# Reading the interface of a YvoA minibinder

An arginine on a helix of the HTH-type transcriptional repressor YvoA, from Eubacteriales, offers an 84-residue minibinder both a positive charge and a long stem to pack against. Nothing here is measured; all structures and effects are predicted.

Target sequence: MDFVLIMPMINQQPAYGYGIISKLERQKPLGKGTQIMNIVISNQFGIPIYEQIKEQIKTSILTGELPENAPLPSLRQLARDLQVSLVTTTRAYSELELEGFVQTMPGKGVYVKKINEALVRDKYLKEAEAALTAAAQRGKLAGLSVSDLHGMLDTIERAIK

Starting binder: SDDYFNISPEEFYKAFRRLLDRIMDYLENGAGGDDGEDERDDLIEEIEELASKAIIAMRREGPNARVRRYYNRLKELLDRLAAA

Predicted starting complex, target first:
């Protein structure tokens, strides 16, 4: 029986204190013709590792880095590459499939599904609403009026443009 | 010997997710106890293999009797690990 319940997320640490550099090196593409995702995992993010994997794959699909019908690595290959347990990659892929981002083709692997643009738009609208709610709550704690919050938004919009 | 879950599929799905959360939290943080290491390591490996099977079965088959048996076994194994 083997060990290793939780794999180190940083693949190589020549000395303590250089883990961040190892994560950056791990982000490099593997080469021409490879469809490898650049996934960065850290126990310091305060969210479960499987969720970190899931969200980064989801983002790659939404940005088009992983196009429709692109194959994902096998569960075991991804577990090896990220040095995480098979349970971790299994849960990440299962949840992506439940959310409609990927599809398992028995005997063939896991593939990116066509994105439903309305669902993507709804997702970002909900995230924008949540962010505005949090900002308004913090603004109230800081003593800001509704007019102050509108002024902040106007300033932000000018900076984004 | 098996538990006949009398809970709805929706309630079972929630329980299944909570069990997976416990398992993954343990796997990510659980290098703790150090007595009787070989039996503990074997138990952990069994949990990992069974959890992966349960996740796949739940996705393919839903909360049927087989998936509920995986859940019960995983809960038993995790309880044993916590008691050690």
């Amino acid at each position: 029986m083997d060990f290793v319940l939780i794999m180190p997320m940083i693949n190589q640490q020549p000395a303590y204190g250089y883990g961040i550099i190892s994560k950056l090196e791990r982000q490099k593409p593997l080469g021409k013709g490879t469809q490898i995702m650049n996934i960065v995992i850290s126990n310091q993010f305060g969210i479960p590792i499987y969720e970190q994997i899931k969200e980064q794959i989801k983002t790659s699909i939404l940005t088009g880095e992983l196009p429709e019908n692109a194959p994902l690595p096998s569960l075991r290959q991804l577990a090896r590459d990220l040095q995480v347990s098979l349970v971790t990659t299994t849960r990440a892929y299962s949840e992506l499939e439940l959310e409609g981002f990927v599809q398992t083709m028995p005997g063939k692997g896991v593939y990116v599904k066509k994105i439903n643009e309305a669902l993507v738009r709804d997702k970002y609208l909900k995230e924008a609403e949540a962010a505005l709610t949090a900002a308004a709550q913090r603004g109230k704690l800081a003593g800001l009026s509704v007019s102050d919050l509108h002024g902040m938004l106007d300033t932000i919009e000018r900076a984004i443009k | 010997s098996d538990d006949y879950f009398n809970i709805s599929p929706e309630e079972f799905y929630k329980a299944f997710r909570r069990l997976l959360d416990r398992i993954m939290d343990y796997l990510e943080n659980g290098a703790g106890g150090d007595d009787g290491e070989d039996e503990r390591d074997d138990l952990i490996e069994e949990i990992e293999e069974l959890a992966s099977k349960a996740i796949i079965a739940m996705r393919r088959e839903g909360p049927n009797a087989r998936v509920r048996r995986y859940y019960n076994r995983l809960k038993e194994l995790l309880d044993r690990l916590a008691a050690a």

That arginine is target R91. Each mutant is built from the best binder so far, the parent sequence, and compared with it.

## Mutant 1

Is E to Q at position 48 predicted to benefit target engagement?

Prediction: No, it is detrimental. On binder helix 2, E48 grazes target S85 and V87. Neutral Q48 packs against V87 and hydrogen-bonds to the target L86 backbone. However, the binder shifts, losing its L20 contact with target R91 and its S52 hydrogen bond to V87, which may outweigh the gain.

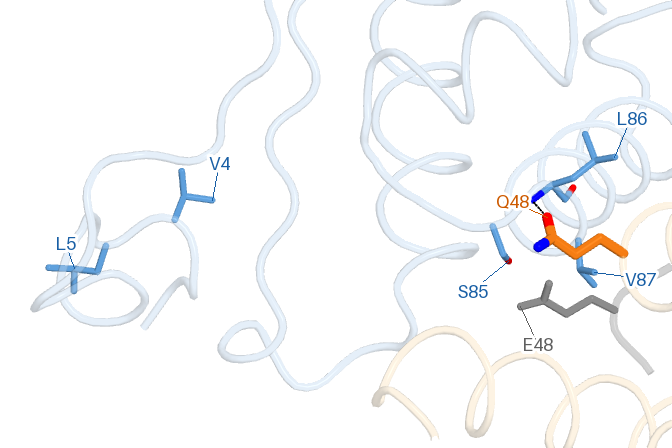
E to Q at position 48 near target S85, L86 and V87, with the old side chain gray, the new orange and target residues blue. These views use one predicted model apiece and draw its polar contacts as dashes; some don't hold up in repeat predictions, and the text doesn't count them.

## Mutant 2

Should I prioritize I to S at position 56?

Prediction: No, deprioritize it; binding falls. I56, on helix 2, rests against target T90, while small, polar serine makes no lasting contact. The binder moves and its M24 reaches target T88, apparently without compensating.

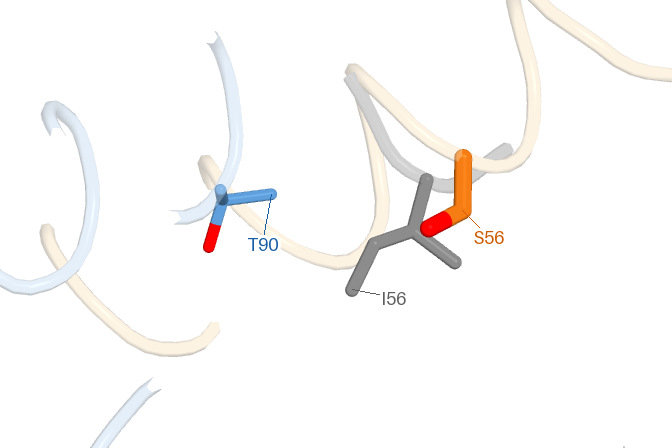
I to S at position 56, with target T90.

## Mutant 3

Is a binding penalty expected from I to L at both positions 44 and 55?

Prediction: Yes, a penalty. Both lie on helix 2. Position 44 stays off the target, and either residue at 55 packs against target T90 and R91. The binder shifts, gaining contacts with target S85, L86 and T88 but losing those made by its L20 and S52. Neither mutation can be blamed individually.

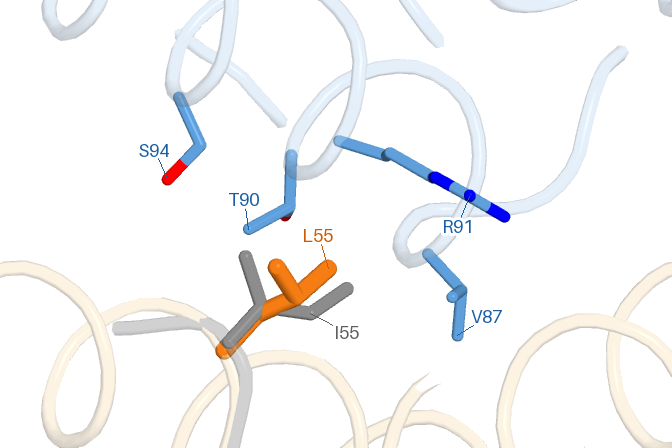
I to L at position 55, with target V87, T90 and R91.

## Mutant 4

Rate I to L at position 44 with S to K at position 52: helps, hurts, or neutral?

Prediction: Hurts badly, leaving no reliable binding arrangement. In the parent sequence, S52 on helix 2 hydrogen-bonds to the target V87 backbone, while I44 makes no lasting contact. Long lysine may not fit at 52, though it is not tested alone.

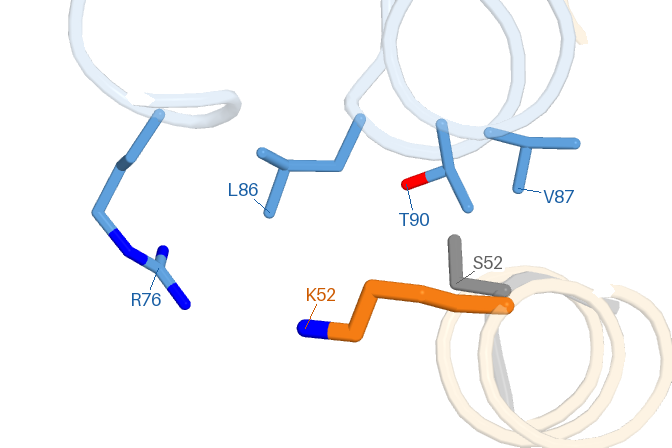
S to K at position 52, with target R76, L86, V87 and T90.

## Mutant 5

Is E to D at position 28 expected to make the binder stickier?

Prediction: Yes, stickier. E28, on helix 1, touches target I6 and I49 and hydrogen-bonds to the I49 backbone. Shorter D28 packs against target I49 and V84 and hydrogen-bonds to T88 and to both the side chain and backbone of S85. These polar groups plausibly form a good nest for its carboxylate.

The binder resettles, adding target contacts through M24, L27 and E48, although its S52 releases the V87 backbone. This mutant becomes the parent sequence.

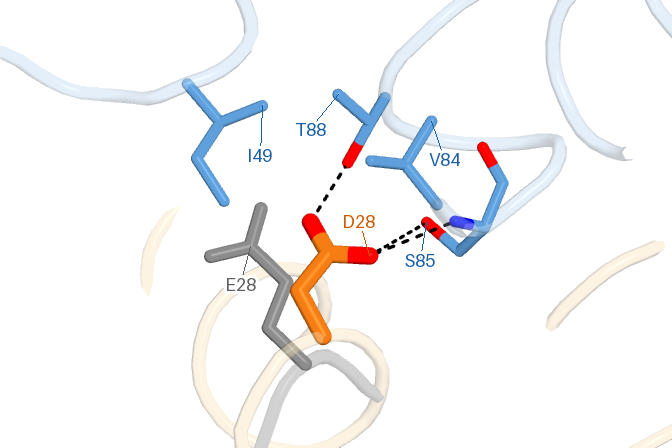
E to D at position 28, with target I49, V84, S85 and T88 and the old binder laid onto the new pose.

## Mutant 6

True or false: with R to K at position 59, predicted binding is weaker.

Prediction: False; it is roughly equal. R59, on helix 2, only brushes target S94, E97 and L98. Lysine keeps the positive charge, forms a salt bridge with E97 and packs against the other two, without a clear payoff. R59 stays.

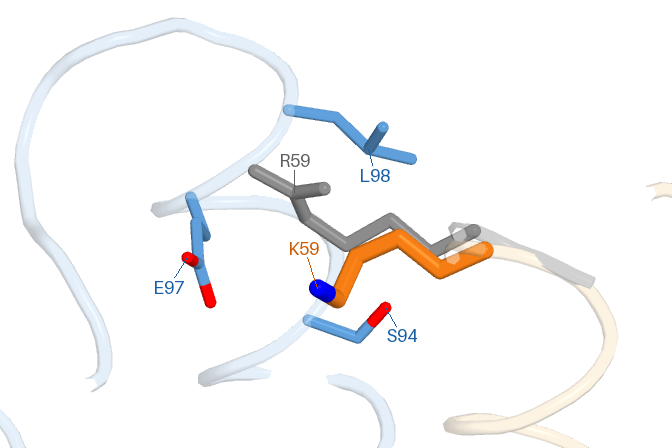
R to K at position 59, with target S94, E97 and L98.

## Mutant 7

Can A to Q at position 51 be regarded as beneficial in the model?

Prediction: No, it is highly detrimental, and the binder cannot be placed with confidence. The methyl of A51, on helix 2, sits against target V87, probably leaving no room for glutamine.

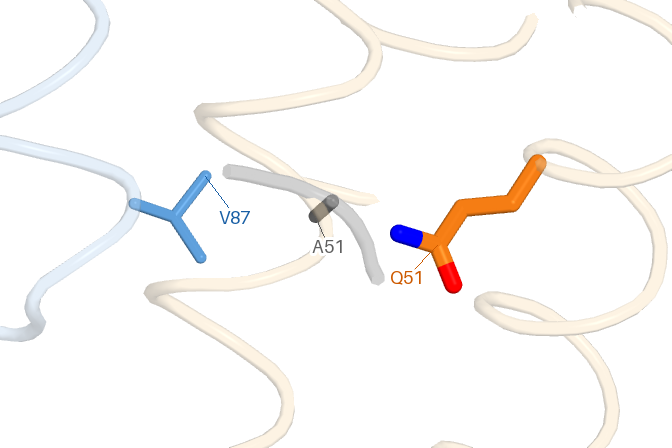
A to Q at position 51, laid onto the parent's pose beside target V87.

## Mutant 8

Does E to G at position 48 deserve priority?

Prediction: No; binding falls sharply, with no dependable docking. E48 now packs against target L86 and V87 and hydrogen-bonds to the L86 backbone. Glycine has no side chain to do either and may also loosen the helix.

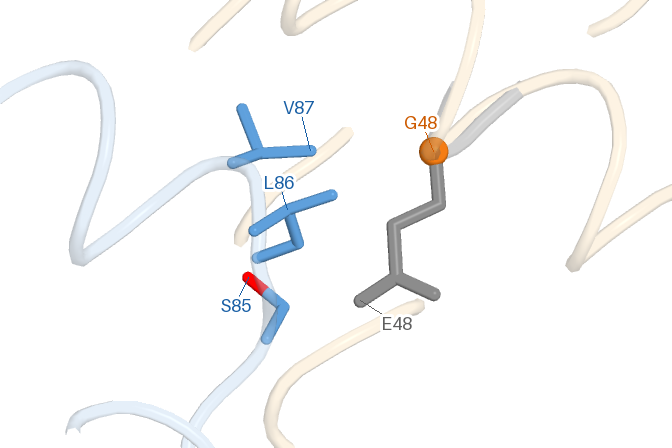
E to G at position 48, laid onto the parent's pose beside target S85, L86 and V87.

## Mutant 9

Any predicted penalty from R to S at position 17 with E to Q at position 48?

Prediction: None; it's a bonus. R17, on helix 1, puts positive charge near target R91, which serine merely skims, presumably easing repulsion. Q48 retains glutamate's contacts and adds packing against target S85.

Glutamine alone fares worse in mutant 1, but that binder lacks D28, so the credit here cannot be divided. Both mutations join the parent sequence.

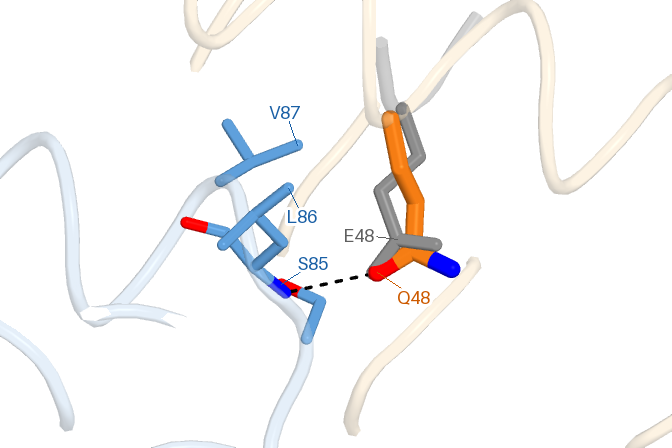
E to Q at position 48, with target S85, L86 and V87.

## Mutant 10

Does D to E at position 34 help, hurt, or do neither in the model?

Prediction: Neither. This binder loop position keeps its charge and has no lasting target contact with either residue. D34 stays.

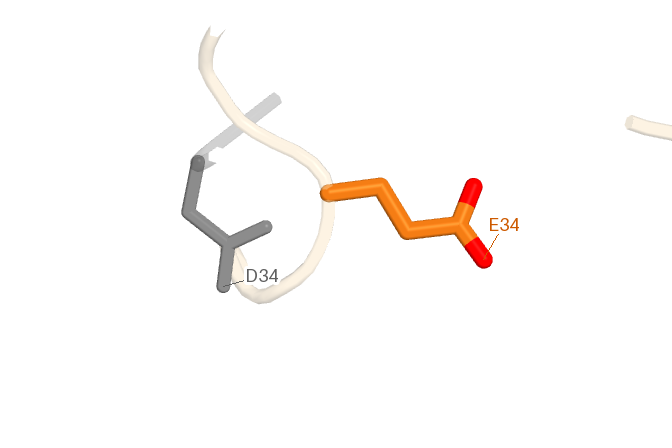
D to E at position 34, with no target residue close enough to draw.

## Mutant 11

Should D to F at position 21 with R to E at position 59 give a stickier modelled binder?

Prediction: No, far less sticky, with no trustworthy placement. Phenylalanine cannot replace the salt bridge between D21, on helix 1, and target R91. Glutamate at 59 would bring negative charge to where arginine touches target E97. Either change, or both, could be responsible.

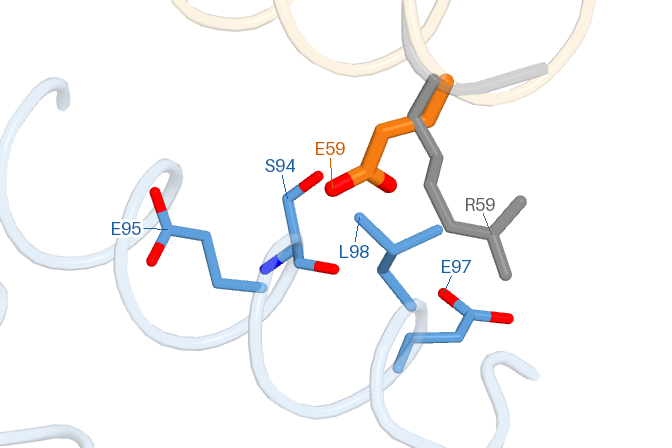
R to E at position 59, laid onto the parent's pose beside target S94, E95, E97 and L98.

## Mutant 12

True or false: with I to Q at position 55, the binder is expected to hold less tightly.

Prediction: True. Like isoleucine, glutamine packs against target T90 and R91, and it adds hydrogen bonds to the backbone of V87 and R91. These may not repay the cost of burying a polar amide in place of a hydrophobic group.

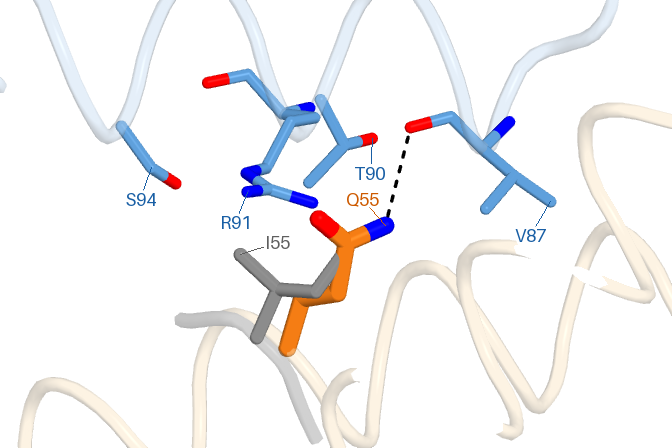
I to Q at position 55, with target V87, T90 and R91.

## Mutant 13

Is A to G at position 51 predicted to benefit engagement?

Prediction: Yes, it is beneficial. Without alanine's methyl, position 51 hardly touches target V87. Binder I55 now packs against that valine, while Q48 lets go of it. Together with mutant 7, this suggests that V87 needs room here. G51 joins the parent sequence.

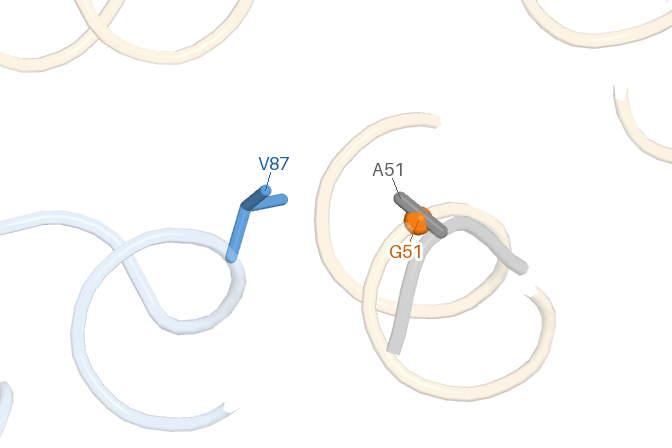
A to G at position 51, with target V87.

## Mutant 14

Should I put S to G at position 52 high on my list?

Prediction: No; binding falls. S52 now packs against target L86 and T90 and hydrogen-bonds to T90, which glycine only grazes. The salt bridge from binder E45 to target R76 also disappears. Serine's small hydroxyl-bearing side chain seems to earn its space.

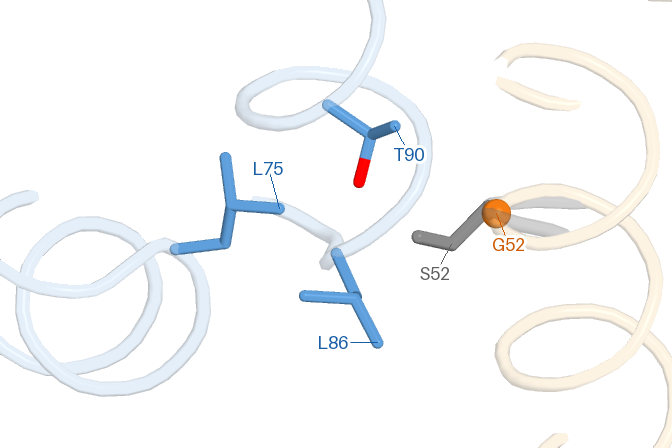
S to G at position 52, with target L75, L86 and T90.

## Mutant 15

Is there a computed binding penalty from L to R at position 27?

Prediction: Yes, a large one. Arginine, like the leucine on helix 1, packs against target S85, but the binder shifts. Its D28 loses a hydrogen bond to target S85, its E45 parts from R76, and its Q48 stops packing against L86. A long, charged side chain appears to unsettle the neighboring contacts.

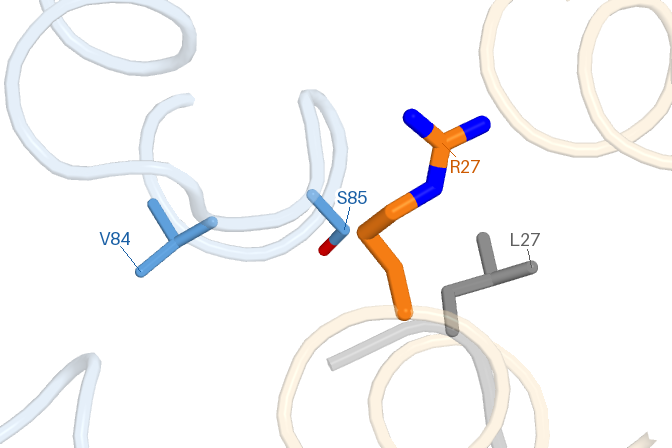
L to R at position 27, with target V84 and S85.

## Mutant 16

Rate L to N at position 27: helps, hurts, or neutral?

Prediction: Hurts greatly. Asparagine trades leucine's packing against target S85 for a hydrogen bond, and the binder adopts a different pose. Both polar replacements suggest that leucine's nonpolar bulk helps seat the binder.

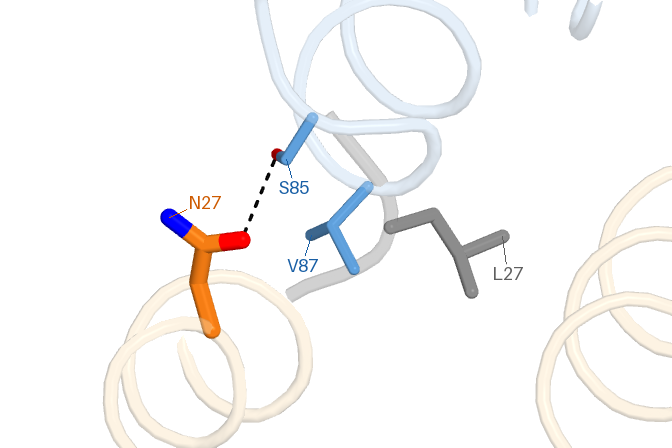
L to N at position 27, with target S85 and V87 and the old binder laid onto the new pose.

## What the predictions favor

The best design is mutant 13, carrying S17, D28, Q48 and G51. It is predicted to bind far better than the starting binder, with a confidently modelled interface.

Final binder: SDDYFNISPEEFYKAFSRLLDRIMDYLDNGAGGDDGEDERDDLIEEIQELGSKAIIAMRREGPNARVRRYYNRLKELLDRLAAA

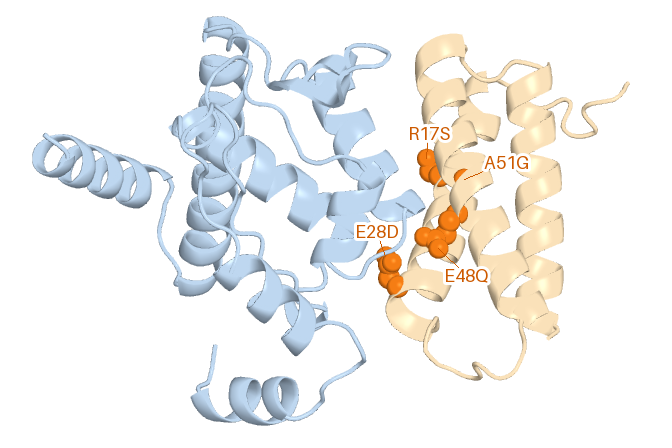
The final complex, with the target pale blue, the binder pale orange and side chains that differ from the start as orange spheres.

Around target S85 to T88, the predictions favor a short carboxylate at binder position 28, leucine at 27, and a side chain at 48 that can hydrogen-bond to the L86 backbone. Target V87 suits glycine at 51, with binder I23, M24 and I55 packing against it. Target T90 suits serine at 52 and hydrophobic isoleucines at 55 and 56.

The favored design also complements the target's charges, though these pairings are less directly tested. Binder D21 meets target R91, E45 and E49 meet R76, and a basic residue at 59 faces E97.

The predictions argue against bulk at 51, glycine at 48 or 52, and polar replacements at 27, 55 or 56. More tentatively, they disfavor lysine at 52 and like charges facing target R91 or E97.